Researcher: How does a nanobody grip a site that mixes greasy side chains with charges and exposed backbone? The target is an archaeal Toprim domain-containing protein.

Target sequence: MHYQEQGAWTRFGGIPVVVEGTRDERTLRALGFTGPIEKVNRGWDRPRLIAYLHSEYCSRPTPDRSPSVILLMDWDRTGGRIQSSIRERLMAMDCPVDEDLRNVLLRTMKPEGRTVESLWLMPHLLIH

Starting nanobody: EVQLQASGGGLVQAGGSLRLSCAASGSISNAKPNAWYRQSPGKERELVAKSLLDRIDYADSVKGRFTISNDAAKNTVDLQMNSLKPEDTAVYYCNALYFDQRRGGIKLVDVWGQGTQVTVSS

The predicted pose of the binder on its target:
């Protein structure tokens, strides 16, 4: 029975955003993000980071196709490589990820402002 | 719903000064006002000044004359406008850019205050 599964609304309040570093985290907090934030740049190698993310957020099945983490790396070449690497490793462990937020933000960012740190410069996207 | 209240507009002679103030209230009190925009008749709404943490962005037309400042404890953003010109005549709007997380999704959204009229006579 899925009665307690309907209470999974609180689960969405616990979905983390994964960003590259501390400046990204500070920007998200200043823009009012209240959920968990995980940083790639924490002094760990990639396998350790992936194991941690899986253990913290992917240890229980989600209802339907709901993502367990949101990946939000910068939109430069380095960020793209990190994004792809983490997506592939988590998906291989049956940990669904969200990339829709990153993709929507990319489509409306100015070319010179393609970092998470620069999100505060995007007023025109959200007016309309 | 967050509500933004802008004040401080009025009529002033060219070369004069005004200070605009914007306060946030309502159910999402951590959505802090962080920007001022303006709109003249027949024109698009344009950014005047925007601030987040230690970062500030001014429109070229107001640099050196206008100063944005925030008070995080009071959830206010102010705009000190000096050396006003007739071209600064507009309705001024304050704005908060913040993440909305309330419906199982995450969106970066804007909230707007009512405008305050600034008129600069020559």

Modeller: At the start, the binder's CDR2 loop meets target Trp120 and the helix around Ala30, while CDR3 covers target Leu31 and Phe33. Numbering is sequential along each chain. Every structure and effect here is computed rather than measured. Each trial mutates the template, meaning the best binder so far, and is compared with it.

Researcher: Binder Leu53 rests against target Arg26 and Ala30, and binder Leu97 against target Leu31 and Trp120. Does L53V/L97Q improve binding?

Modeller: No, predicted binding declines. Val53 only grazes its partners, Gln97 instead hydrogen-bonds to the target's Pro123 backbone, and the pose shifts. That bond may not repay the lost hydrophobic packing.

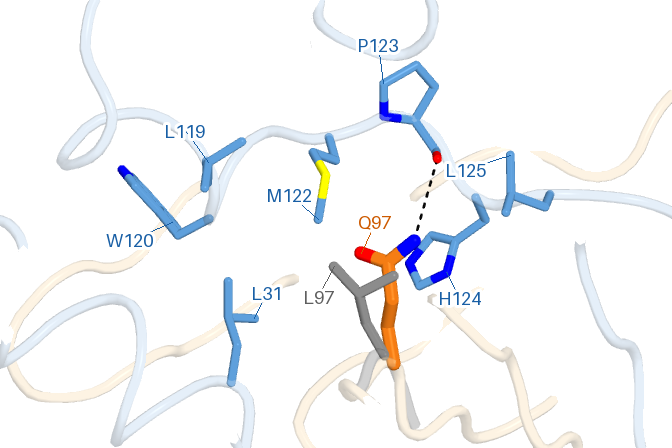
L97Q near target Leu31, Trp120 and Pro123, with the old side chain gray, the new one orange and target residues blue. In every panel, a dashed line is a polar contact in that particular model; the text follows the consensus of the predictions, so the two can differ.

Researcher: Binder Asp57 contacts target Trp120 and Leu121, while Asp110 in CDR3 skims target Pro123 and Leu126. D57N/D110Q: good idea or bad?

Modeller: Good idea: predicted affinity rises, and this becomes the template. Asn57 keeps both contacts, and Gln110 hydrogen-bonds to the target's Leu125 backbone. The pose shifts, and binder Lys107 gains a salt bridge to target Glu5. Shedding two negative charges may ease burial, though neither mutation is tested alone.

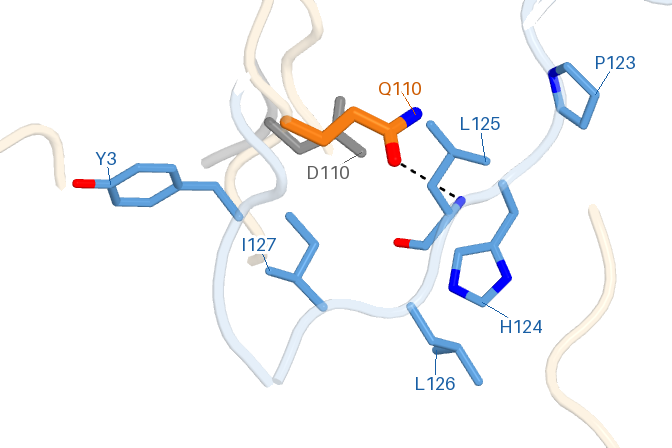
D110Q beside target Pro123, Leu125 and Leu126.

Researcher: In CDR3, Ile106 touches target Thr10, Phe33 and Leu101, and Val109 touches target Tyr3 and Glu5. Does I106Y/V109H make a better or worse binder?

Modeller: A far worse one, as modelled. Tyr106 reaches target Val17 and Ile70 and adds backbone hydrogen bonds, but leaves Leu101. His109 loses target Tyr3, and binder Gln110 loses its bond. The bulkier rings may unseat the loop.

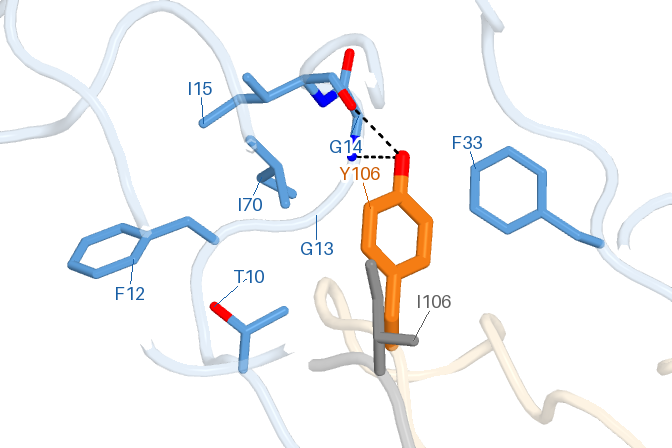
I106Y among target Thr10, Phe33 and Ile70.

Researcher: In CDR3, Leu97 lies against target Leu31 and Trp120, and Leu108 against target Leu105 and Met122. Is binding gained or reduced with L97A/L108V?

Modeller: Greatly reduced, in the prediction. Ala97 contacts target Pro123 instead, and Val108 keeps only Met122. The shorter side chains probably leave hydrophobic space unfilled.

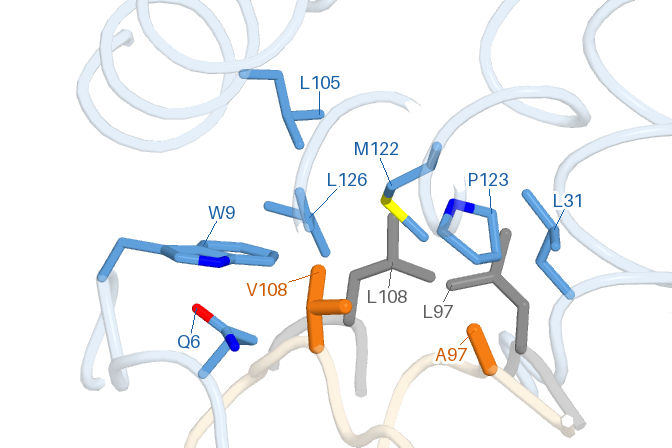
L97A/L108V with target Leu31, Leu105, Met122 and Pro123.

Researcher: Binder Ser51 brushes target Trp120. Binder Arg55 leans on that ring, hydrogen-bonds to target Thr27 and the Glu117 backbone, and pairs with Glu117's charge. What is expected of S51D/R55N?

Modeller: Probably diminished binding. Asp51 has no stable contact, and Asn55 retains only Trp120. Asparagine seems too short to replace arginine's polar network.

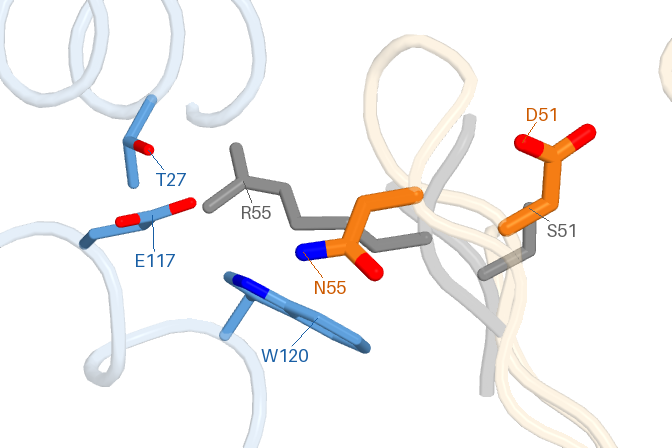
S51D/R55N near target Thr27, Glu117 and Trp120.

Researcher: Binder Ile56 hardly reaches target Trp120, and binder Arg103 has no lasting target contact. Would you expect I56T/R103G to help engagement?

Modeller: No, predicted engagement is about the same, so the template stays. Thr56 and Gly103 remain just as peripheral, which probably explains the tolerance.

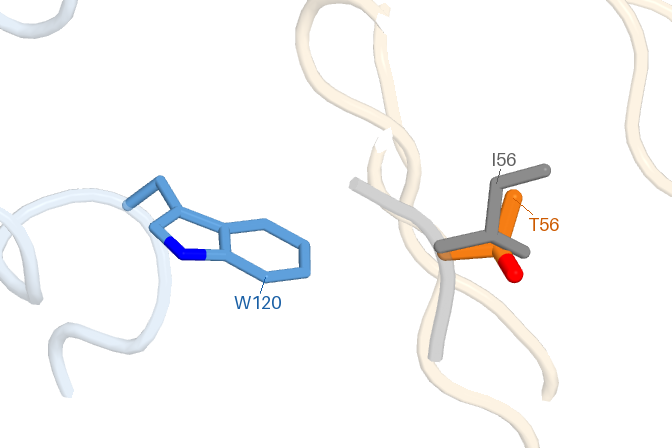
I56T beside target Trp120.

Researcher: Binder Leu53 meets target Arg26 and Ala30, and binder Lys107 pairs with target Glu5. Does L53Y/K107R improve on the template?

Modeller: No, computed binding declines. Arg107 keeps the salt bridge and adds target Trp9, but Tyr53 loses Arg26. The ring may fit that helix poorly, although either mutation could be responsible.

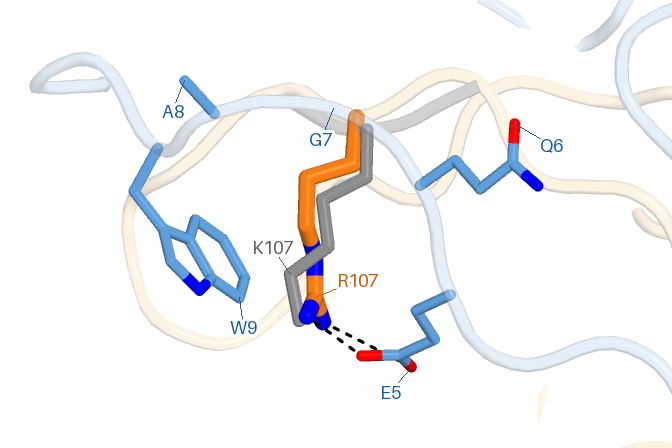
K107R near target Glu5 and Trp9.

Researcher: Binder Phe99 nestles among target Leu28, Leu31 and Phe33, with a backbone bond to Leu31. Lys107 still has its Glu5 salt bridge. Is F99W/K107R a good idea?

Modeller: A bad one; predicted binding drops sharply. Trp99 keeps those contacts and adds target Gly32 and Leu101, while binder Ile106 loses Leu101. Arg107 again reaches target Trp9. Tryptophan may crowd its neighbour, but the contacts do not clearly explain so large a drop.

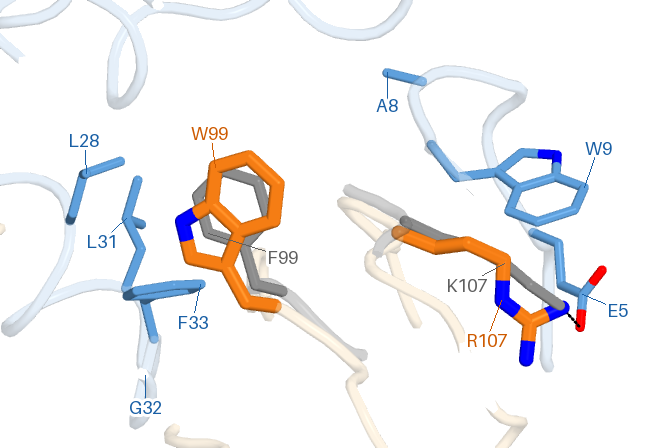
F99W/K107R with target Glu5, Trp9, Leu31 and Phe33.

Researcher: Binder Arg55 engages target Thr27, Glu117 and Trp120, and binder Leu97 spans target Leu31 and Trp120. Is the R55H/L97G binder better or worse?

Modeller: Worse, by prediction. His55 holds Glu117 and Trp120 but loses Thr27 and the salt bridge, while Gly97 makes only glancing contact. Both losses plausibly contribute.

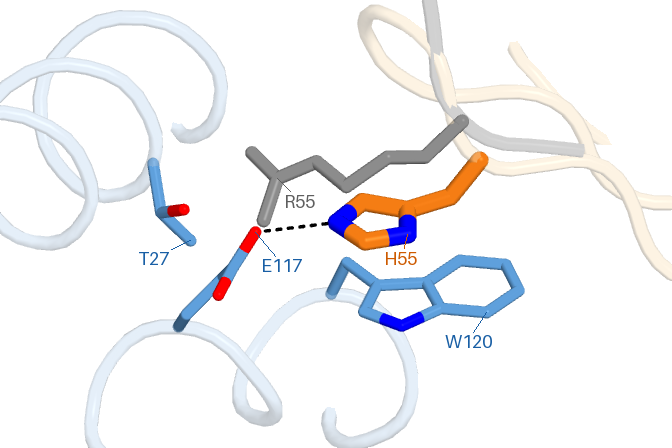
R55H near target Thr27, Glu117 and Trp120.

Researcher: R55H/L108D alters the same arginine network, plus the binder leucine touching target Leu105 and Met122. Is binding gained or reduced?

Modeller: Predicted binding is greatly reduced. No reliable arrangement of the complex emerges, so the new contacts are unknown. A carboxylate in a hydrophobic spot is a likely cause, since burying charge costs hydration.

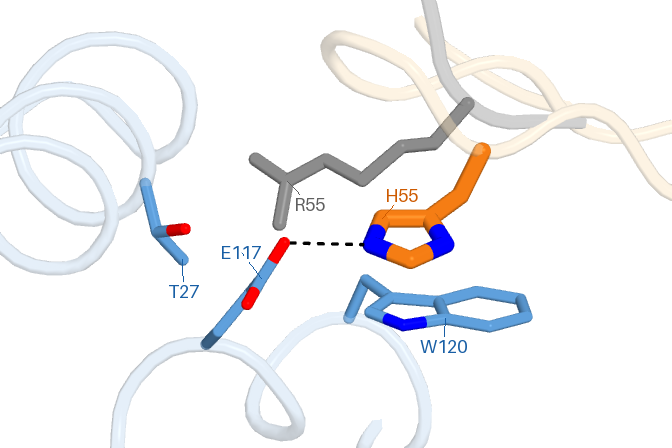
R55H with target Thr27, Glu117 and Trp120.

Researcher: Binder Leu53 covers target Arg26 and Ala30, while binder Tyr98 grazes target Leu31. What is the expected outcome of L53S/Y98R?

Modeller: Probably weaker binding. Ser53 only skims Ala30, Arg98 stays marginal, and binder Arg55 loses its salt bridge. Like valine and tyrosine, serine at 53 gives up packing against Arg26, which may matter.

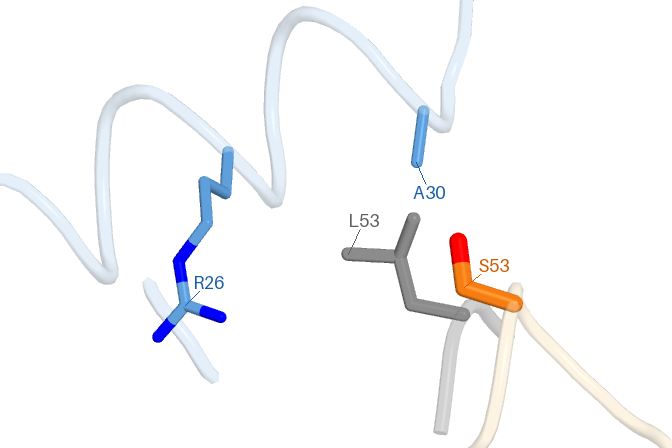
L53S beside target Arg26 and Ala30.

Researcher: In CDR3, Asn95 has no consistent target contact, and Tyr98 has only its brush with target Leu31. Should N95M/Y98F help?

Modeller: Yes, it is predicted to help, and it becomes the template. Neither new side chain gains a contact. Elsewhere, binder Gln3 gains target Met1 and binder Leu97 gains target Met122, while binder Lys50 loses its bond to the target's Trp120 backbone. The benefit may be indirect, through loop shape; the contacts do not settle it.

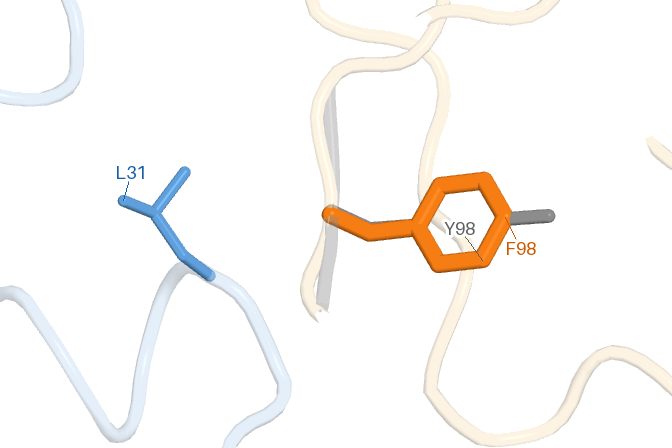
Y98F beside target Leu31.

Researcher: Binder Ile106 now touches target Thr10, Gly13, Phe33 and Leu101, with backbone bonds to Trp9 and Thr10. Binder Leu108 meets target Trp9, Leu105 and Met122. Does I106S/L108E improve binding?

Modeller: No, predicted binding declines steeply, leaving no trustworthy pose to inspect. Polar and charged side chains probably suit these greasy surroundings badly, echoing aspartate at 108.

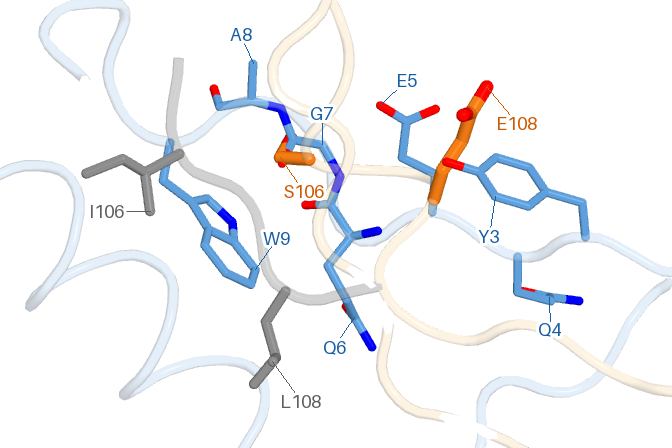
I106S/L108E laid onto the template's pose, with target residues Tyr3 through Trp9.

Researcher: Binder Leu97 contacts target Leu31, Trp120 and Met122, and binder Gly105 skirts target Thr10 through Gly13. L97V/G105Y: good idea or bad?

Modeller: Bad idea; modelled binding drops. Tyr105 gains target Trp9 and Arg11, but Val97 trades its partners for target Pro123, and binder Lys107 loses target Gly7 and Ala8. Valine probably lacks leucine's reach.

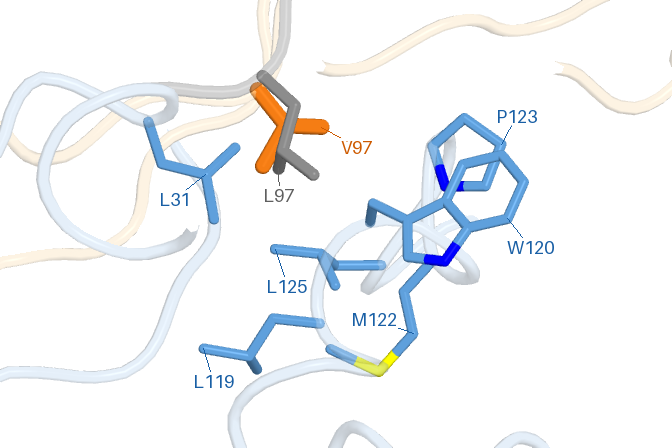
L97V among target Leu31, Trp120, Met122 and Pro123.

Researcher: Binder Leu52 sits against target Ala30, Leu31 and Trp120, and binder Leu108 against target Trp9, Leu105 and Met122. Does L52Q/L108I make a better or worse binder?

Modeller: Much worse, in the prediction. Gln52 loses Leu31, Ile108 keeps only Leu105, and binder Arg55 loses its hydrogen bonds. Added polarity at 52, altered branching at 108, or both may spoil the fit.

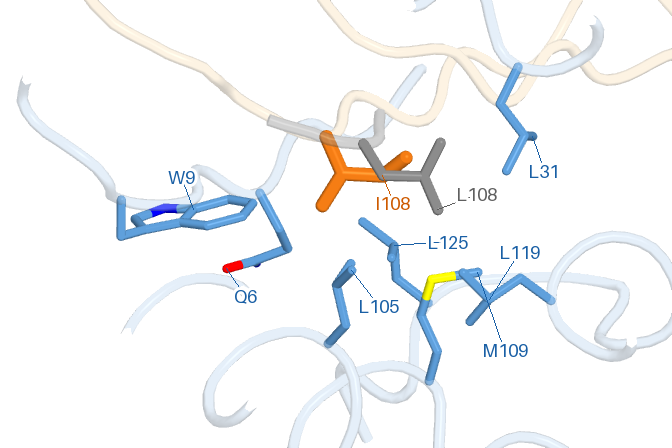
L108I near target Trp9 and Leu105.

Researcher: Which design is best overall?

Modeller: The one carrying D57N/N95M/Y98F/D110Q. It is predicted to bind better than the start, with a confidently modelled interface.

Its sequence: EVQLQASGGGLVQAGGSLRLSCAASGSISNAKPNAWYRQSPGKERELVAKSLLDRINYADSVKGRFTISNDAAKNTVDLQMNSLKPEDTAVYYCMALFFDQRRGGIKLVQVWGQGTQVTVSS

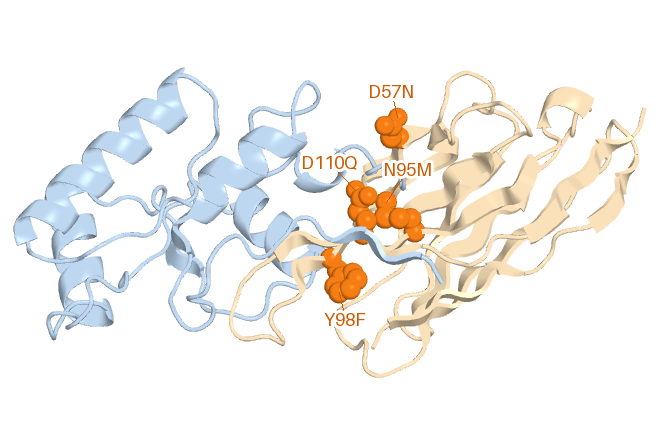
The final complex, with the target pale blue, the binder pale orange and side chains that differ from the start as orange spheres.

Researcher: What does this target want from a binder?

Modeller: Mutations come in pairs, so preferences at single positions are inferences. The predictions favor closely fitted hydrophobic side chains: binder Leu52, Leu97 and Phe99 around target Leu31, Phe33 and Trp120; binder Leu53 on the helix at target Arg26 and Ala30; binder Ile106 against target Phe33 and Leu101; and binder Leu108 among target Trp9, Leu105 and Met122.

Around that core, they favor binder Arg55 for its reach to target Thr27 and Glu117, neutral amides at binder positions 57 and 110, and Met95 together with Phe98. They argue against shortening the core leucines or making them polar, especially with an acid at 108, and against larger rings at 99 or 106, where added contacts accompany poorer predicted binding.